# A helical minibinder for a protein arginine phosphatase

The starting design is a 92-residue minibinder that lays its second helix across several loops of its target, a low molecular weight protein arginine phosphatase from an unclassified Bacillota bacterium. Every structure and binding outcome here is a computational prediction, not a measurement.

Target sequence: MKKIIFVCTGNTCRSPMAEKLGEKIAGEKGYEAFFLSRGISVFMAEPAHQNAIKALELYDLNLKEHIAKSFDIIDAQGKVVILTMTLKHKTHLLQQFPSLKGSVFGIKEYVGEYGDIVDPYGMQLDEYYACAEQLCSIIHKIIDKLKEDSK

Starting binder: SKRRRIRRLIRIAIRVLRQYLKDHGLDDDYNQRILDYLEDQLKRYADVKGIDNDEQLRELLAKLVDAFAALTDVDDKDEFLDKMLKYVEENQ

Backbone model:
């Protein structure tokens, strides 16, 4: 069973939302995978940002149990696809763990699109809603691609 | 208080990292946002763990340097940490 790992900076905003949306959308589409999320720079275990929690409530998803966790090479054991919120995250991850070359993609890059997922950190709730909507749209495409590739 | 001193010294340490980014042409919004996040995290961590002395602060700043190295091509983390600690001591 494949692991899908979403990566952002702190694992409190973008990647936790992506993880939960991924689980929901994959379940709806009948795609079986393990979904995780991690941060490039996580100093301590802490919950998801309150605005991320609120944004996912619109999707009937509960992010209250999320605890931020730093990416470690052990997370990448087995069949893995690592999807970073930005191309700079991808570059940093590959600089830190060169052996992951070929397993790490920018999330928009993975579906053939340009750009990054904008960081809502330090912004208002509306920016978190916009981020969740963007992630939802992209993740539908990601799951479709993963299903097609598994045929 | 000792906690206010520690939080001030964390701010000074982050200032060293911001200047390093500027000096090396790495001072962009992405890296600035990461340093903002690290500063907030360190201050909360220090408060939660009750960090209040120089030995504990040194250990904390060593972790900061490890996290910062992921942003940059720092060759010698120990040397960088020593320089940062000296700067922090001189500017407290």

On binder helix 2, Tyr30 meets target Lys88, His89 and His92, while Tyr37 rests against target Gly10 and Tyr121. Binder Gln41, Leu42, Tyr45 and, from helix 3, Lys63 surround target Phe43. Salt bridges join binder Asp28, Arg33 and Arg44 to target Lys88, Asp119 and Glu46, respectively.

Each trial makes swaps in the binder and is compared with the current lead, initially this design.

## Helix 2 and the target's loops

Problem 1. Is this binder improved by p.Asp40Ala/p.Leu60Val?

Solution. It appears not; predicted binding is about the same, and the lead stays. Ala40 gives up aspartate's hydrogen bond to target Tyr121, while Val60 only grazes target Phe43. That bond seems dispensable here.

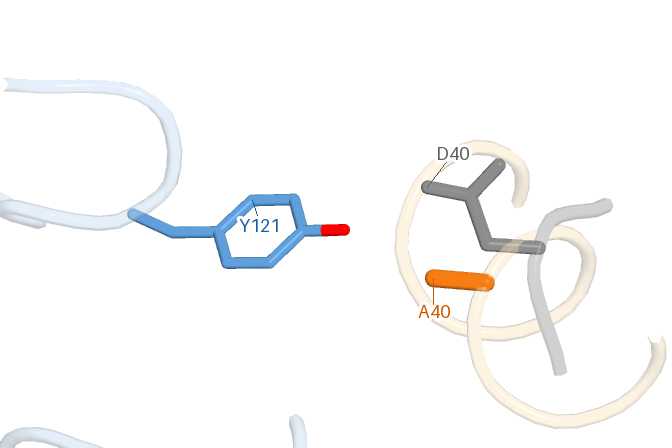
The p.Asp40Ala swap beside target Tyr121, with the old side chain gray, the new one orange and target residues blue. The close-ups each come from a single predicted structure, whose polar contacts are dashed; only those that persist from model to model count as bonds in the text.

Problem 2. Is it true that p.Tyr37His/p.Tyr45Lys would leave binding unaffected?

Solution. No, predicted binding drops, and the lead stays. Tyr37 covered target Gly10 and Tyr121, and Tyr45 covered target Phe43 and Met44; the variant has no reliable placement. A smaller ring and a charged chain probably replace that packing poorly, though either could be responsible.

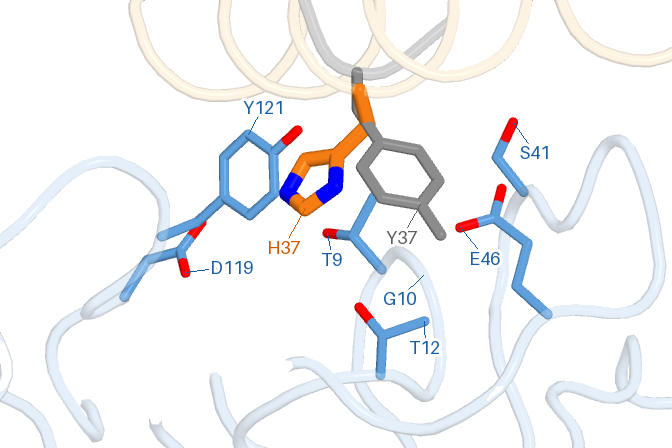
The p.Tyr37His swap near target Gly10 and Tyr121.

Problem 3. p.Ile34Leu/p.Leu38Tyr: keep or toss, binding-wise?

Solution. Keep; predicted binding improves, making this the current lead. Leu38 only brushed target Ser41, whereas Tyr38 hydrogen-bonds to it and packs against both it and target Phe43. Position 34 stays in light contact with target Thr9. Tyrosine's ring and hydroxyl plausibly suit this mixed surface, although the swaps are not tested separately.

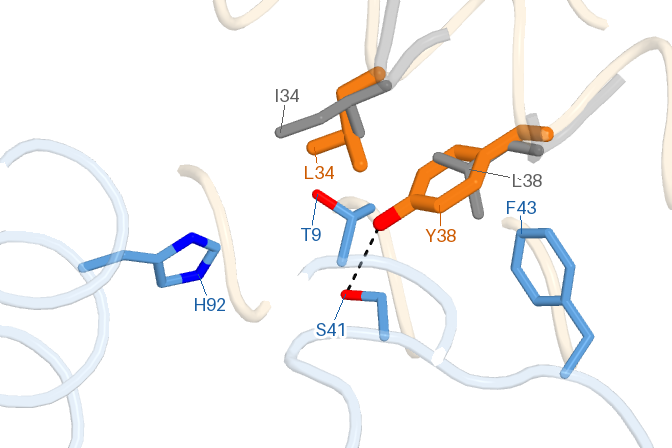
The p.Ile34Leu/p.Leu38Tyr swaps with target Thr9, Ser41, Phe43 and His92.

## Where helices 2 and 3 meet the target

Problem 4. Is the current lead improved by p.Tyr38Arg/p.Leu71Phe?

Solution. It appears not; predicted binding worsens sharply, and both swaps are dropped. Tyr38 engaged target Ser41 and Phe43, and Leu71 lay against target His92. The model can no longer place the binder confidently, perhaps because arginine replaces the ring poorly or phenylalanine is too bulky.

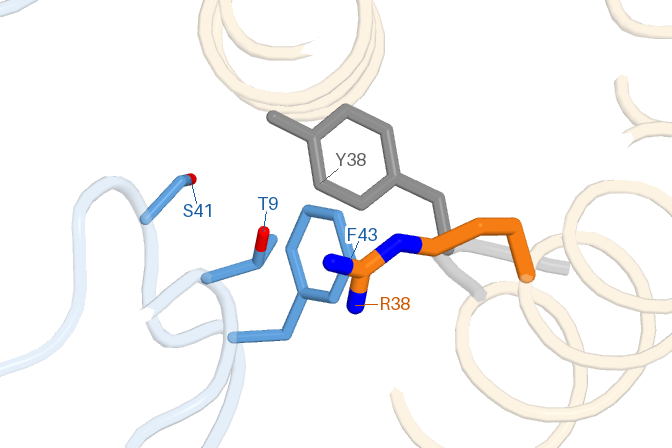
The p.Tyr38Arg swap near target Thr9, Ser41 and Phe43.

Problem 5. Would p.Asp28Gln/p.Tyr37Thr/p.Leu42Phe/p.Lys63Phe leave binding unaffected?

Solution. No, predicted binding falls steeply, so the lead stands. The swaps remove Asp28's charge opposite target Lys88 and Tyr37's ring over target Thr9, Gly10 and Tyr121, and add bulk near target Phe43. With no dependable pose, their effects cannot be separated.

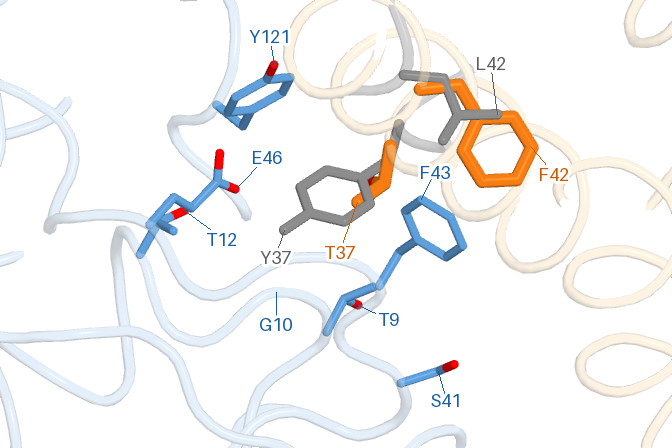
The p.Tyr37Thr/p.Leu42Phe swaps near target Gly10, Phe43 and Tyr121.

Problem 6. p.Gln41Lys/p.Leu71Asn: keep or toss?

Solution. Toss; computed binding is far worse. Gln41 touched target Phe43 and hydrogen-bonded to target Glu46, while Leu71 packed against target His92. The variant's placement is uncertain. Charge beside an aromatic ring may be costly, as may losing leucine's nonpolar surface.

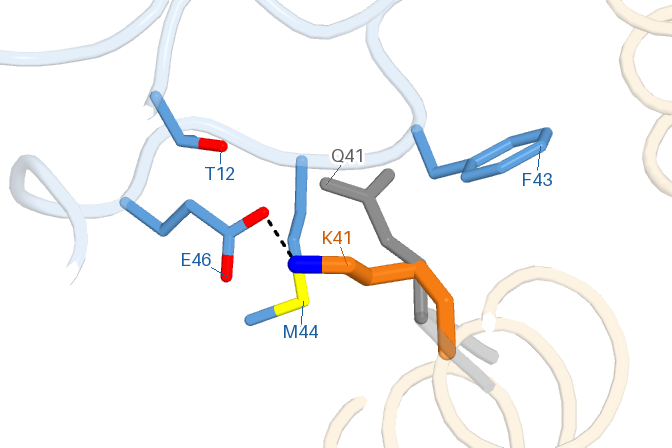
The p.Gln41Lys swap near target Phe43 and Glu46.

Problem 7. Is the current lead improved by p.Leu34Glu/p.Tyr37Phe/p.Arg44Pro/p.Leu71Lys?

Solution. It appears not; predicted binding is much weaker, and the lead stays. No trustworthy pose emerges. Charges replace leucines near target Thr9 and His92, position 37 loses its hydroxyl, and Arg44's partnership with target Glu46 becomes impossible. Proline may also distort helix 2.

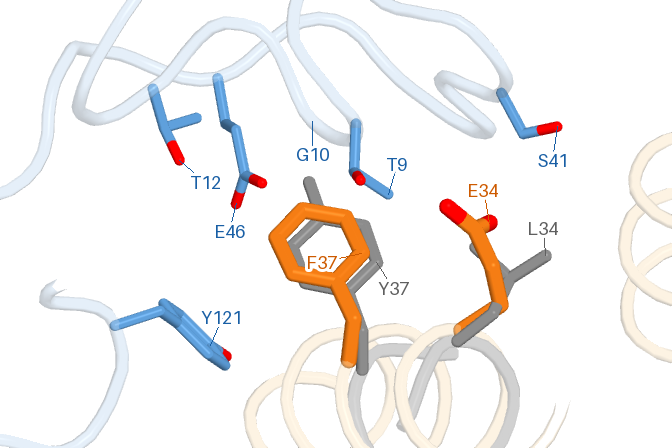
The p.Leu34Glu/p.Tyr37Phe swaps, overlaid on the earlier pose, near target Thr9, Gly10 and Tyr121.

Problem 8. Is it true that p.Leu64Met/p.Ala67Gly would leave binding unaffected?

Solution. No, predicted binding rises, giving a new lead. Met64 grazes target Phe43 as leucine did, while Gly67 gives up alanine's packing there and skims target Ser41.

Elsewhere, binder Tyr37 gains a hydrogen bond to target Ser41's backbone, and binder Arg33 and Asp40 pack against target Met123 and Tyr121, respectively. The salt bridges to target Lys88 and Asp119 disappear, as does binder Tyr30's contact with target His89. Removing a methyl group may let the binder settle differently.

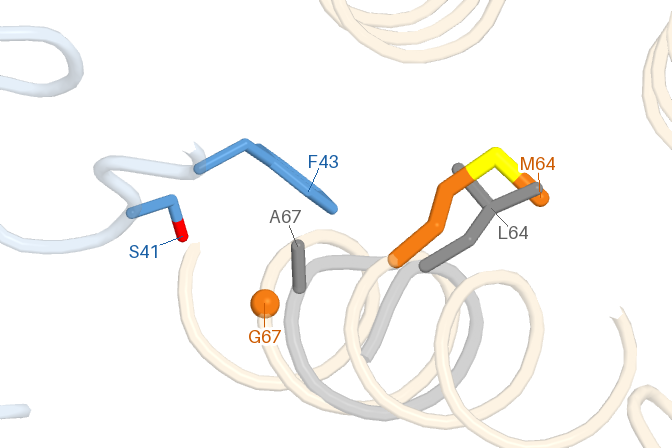
The p.Leu64Met/p.Ala67Gly swaps near target Ser41 and Phe43, with the old binder overlaid on the new pose.

Problem 9. p.Ile12Ala/p.Gln41Ala: keep or toss?

Solution. Keep; modelled binding improves, and the lead passes to this variant. Ala41 still packs against target Phe43 but loses the hydrogen bond to target Glu46. Position 12, in helix 1, has no lasting target contact. A small nonpolar residue may suit position 41, but the contacts do not explain the gain.

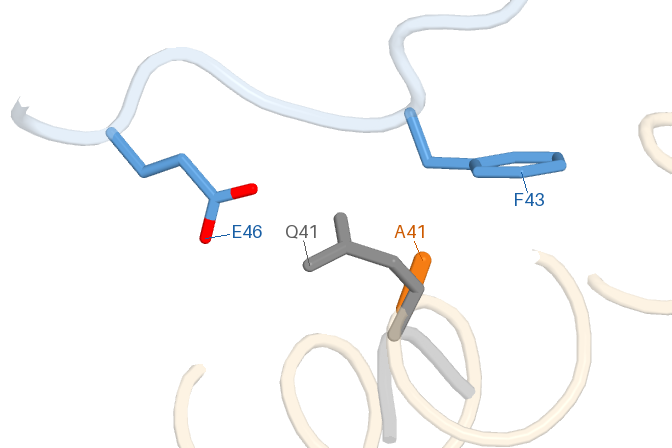
The p.Gln41Ala swap beside target Phe43 and Glu46.

## The rim and the Phe43 patch

Problem 10. Is the current lead improved by p.Glu59Ala/p.Ala70Gly?

Solution. It appears not; predicted binding hardly changes, and neither swap is retained. Neither position steadily touches the target. Binder Gly67 gains backbone hydrogen bonds to target His92 and Gln96, and binder Ala69 meets target His92, but extra contacts bring no evident benefit.

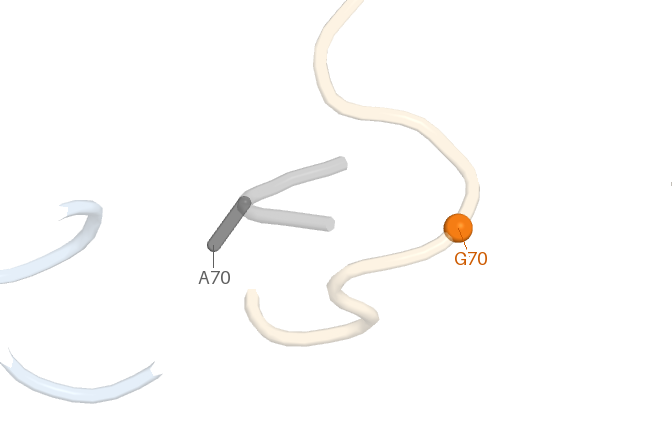
The p.Ala70Gly swap, with the old binder overlaid on the new pose and no target residue close enough to draw.

Problem 11. Would p.Tyr30Phe/p.Leu34Asp/p.Leu42Glu/p.Tyr45Arg leave binding unaffected?

Solution. No, predicted binding drops heavily, and the lead stays. Tyr30 lay against target Lys88, Leu34 against target Thr9, Leu42 against target Phe43, and Tyr45 across target Phe43 and Met44. No convincing pose remains. Putting charges into these packed sites is a likely cause, since burying charge is costly.

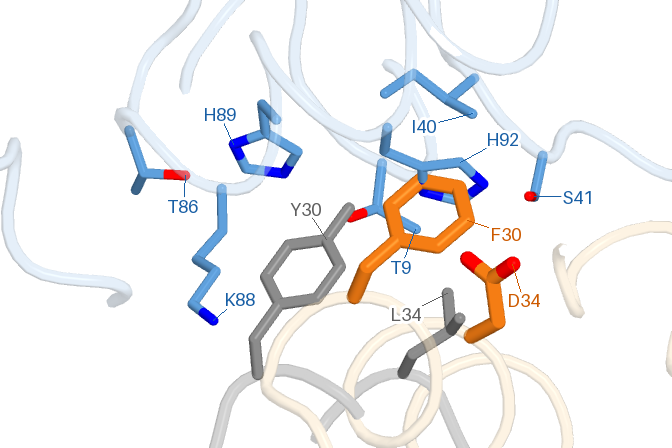
The p.Tyr30Phe/p.Leu34Asp swaps, overlaid on the earlier pose, near target Thr9 and Lys88.

Problem 12. p.Tyr30Ala/p.Lys63Glu/p.Ala70Gly/p.Met84Leu: keep or toss?

Solution. Keep; predicted binding improves, and all four enter the lead. Ala30 abandons target Lys88, which Gly70 now brushes along with target His92. Glu63 packs against target Phe43 as lysine did, and Leu84, in helix 4, makes no steady contact. The gain has no clear source, but binder Tyr30 seems unnecessary here.

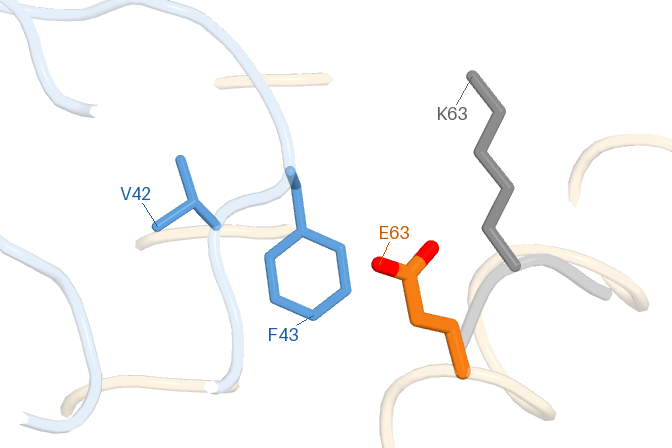
The p.Lys63Glu swap beside target Val42 and Phe43.

Problem 13. Is the current lead improved by p.Leu60Pro/p.Glu63Asn?

Solution. It appears not; computed binding is much the same, so the lead stays. Pro60 grazes target Phe43 as leucine did, and the shorter Asn63 loosens its contact there. Binder Lys49 and Leu71 lose touch with target Met44 and His92, respectively. This edge seems fairly tolerant.

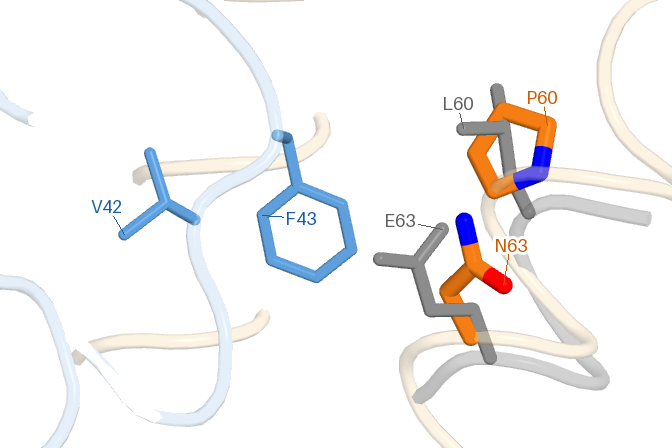
The p.Leu60Pro/p.Glu63Asn swaps near target Val42 and Phe43.

Problem 14. Is it true that p.Arg44Glu/p.Asp66Val would leave binding unaffected?

Solution. No, predicted binding drops, and the lead stands. Glu44 loses the salt bridge to target Glu46 and leans on target Met44, which binder Lys49 leaves. Binder Leu60 gains packing against target Phe43, while position 66 still skims target His92 and Gln96. The broken charge pair is the likeliest cause.

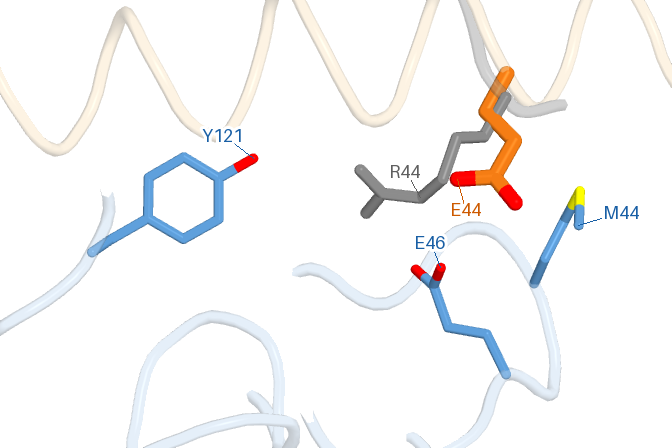
The p.Arg44Glu swap near target Met44, Glu46 and Tyr121.

Problem 15. p.Tyr38Asp/p.Arg44Leu: keep or toss?

Solution. Toss; predicted binding is far worse. The binder adopts a different pose in which neither new residue holds the target. Tyr38's grip on target Ser41 and Phe43 and Arg44's bridge to target Glu46 vanish together, suggesting that one or both help position helix 2.

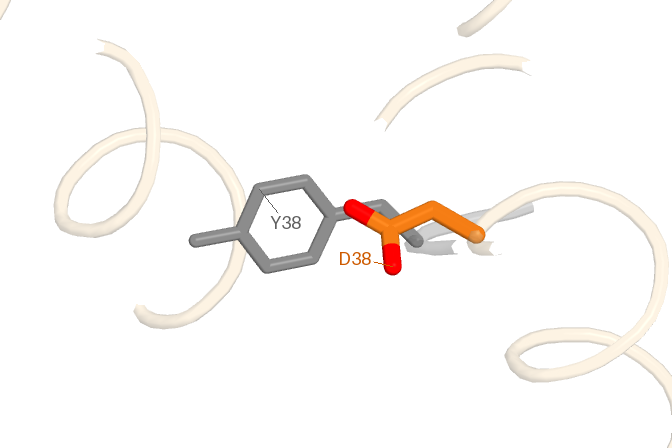
The p.Tyr38Asp swap, with the old binder overlaid on the new pose and no target residue close enough to draw.

## On and around the contact face

Problem 16. Is the current lead improved by p.Leu35Val/p.Lys43Leu?

Solution. It appears so; predicted binding strengthens, and this becomes the lead. Neither helix 2 position steadily contacts the target, before or after, and binder Leu71 loses its contact with target His92. The contacts leave the gain unexplained; it may arise within the binder's fold.

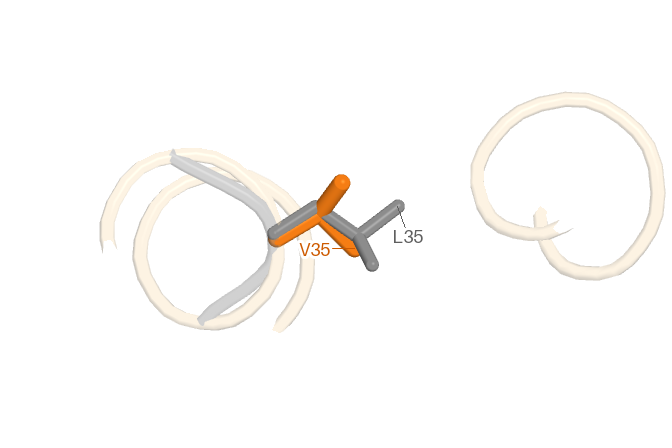
The p.Leu35Val swap, with no target residue close enough to draw.

Problem 17. Would p.Leu34Thr/p.Leu71Lys leave binding unaffected?

Solution. No, predicted binding falls sharply, and the lead stays. Leu34 packed against target Thr9, and Leu71 against target Lys88 and His89; the variant cannot be placed with confidence. Threonine offers less nonpolar surface, and the new lysine may repel target Lys88.

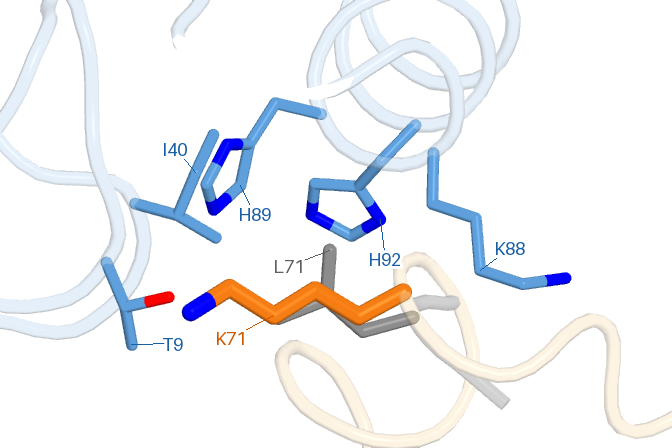
The p.Leu71Lys swap, overlaid on the earlier pose, near target Lys88, His89 and His92.

Problem 18. p.Tyr38Trp/p.Glu63Arg: keep or toss?

Solution. Toss; predicted binding worsens. Trp38 preserves the hydrogen bond to target Ser41 and the packing against it and target Phe43. Arg63 adds hydrogen bonds to the backbone of target Val42 and Phe43, and binder Leu60 packs against that phenylalanine. These contacts do not account for the decline.

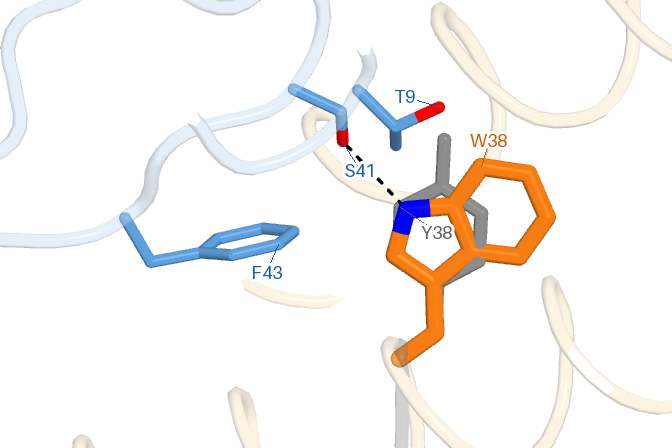
The p.Tyr38Trp swap near target Thr9, Ser41 and Phe43.

## What the target wants

The best design is the lead from trial 16, which carries the swaps of trials 3, 8, 9, 12 and 16. Its predicted binding is far better than the start's, and its interface is confidently modelled.

Final binder: SKRRRIRRLIRAAIRVLRQYLKDHGLDDDANQRLVDYYEDALLRYADVKGIDNDEQLRELLAEMVDGFAGLTDVDDKDEFLDKLLKYVEENQ

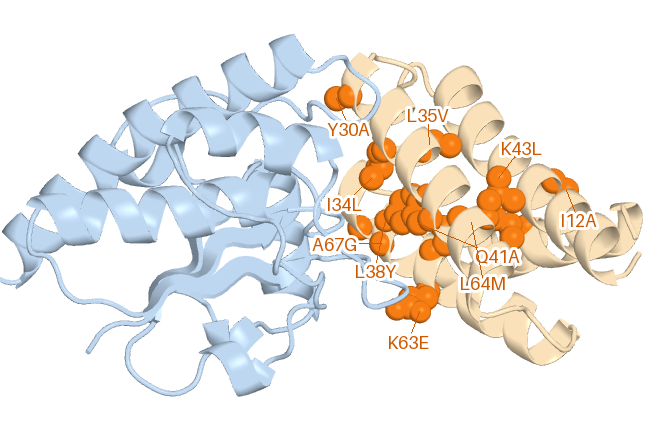
The final complex, with the target pale blue, the binder pale orange and side chains that differ from the start as orange spheres.

The predictions favor a mostly nonpolar cradle for target Phe43, built from binder Tyr38, Ala41, Leu42, Tyr45 and Met64, with the more tolerant position 63 at its edge. Binder Tyr45, Val48 and Lys49 cover target Met44.

They favor tyrosine at binder positions 37 and 38, where packing combines with hydrogen bonds to target Ser41, and where Tyr37 spans target Thr9, Gly10 and Tyr121. They also favor leucine at 34 against target Thr9, leucine at 71 against target Lys88 and His89, arginine at 44 opposite target Glu46, and a small residue at 67.

Variants with charges at binder positions 34, 38, 41, 42, 45 or 71 are all predicted to bind worse, as are those replacing Tyr37, Arg44 or Leu71. Such swaps are best avoided, though each comes with others and none is individually proven responsible.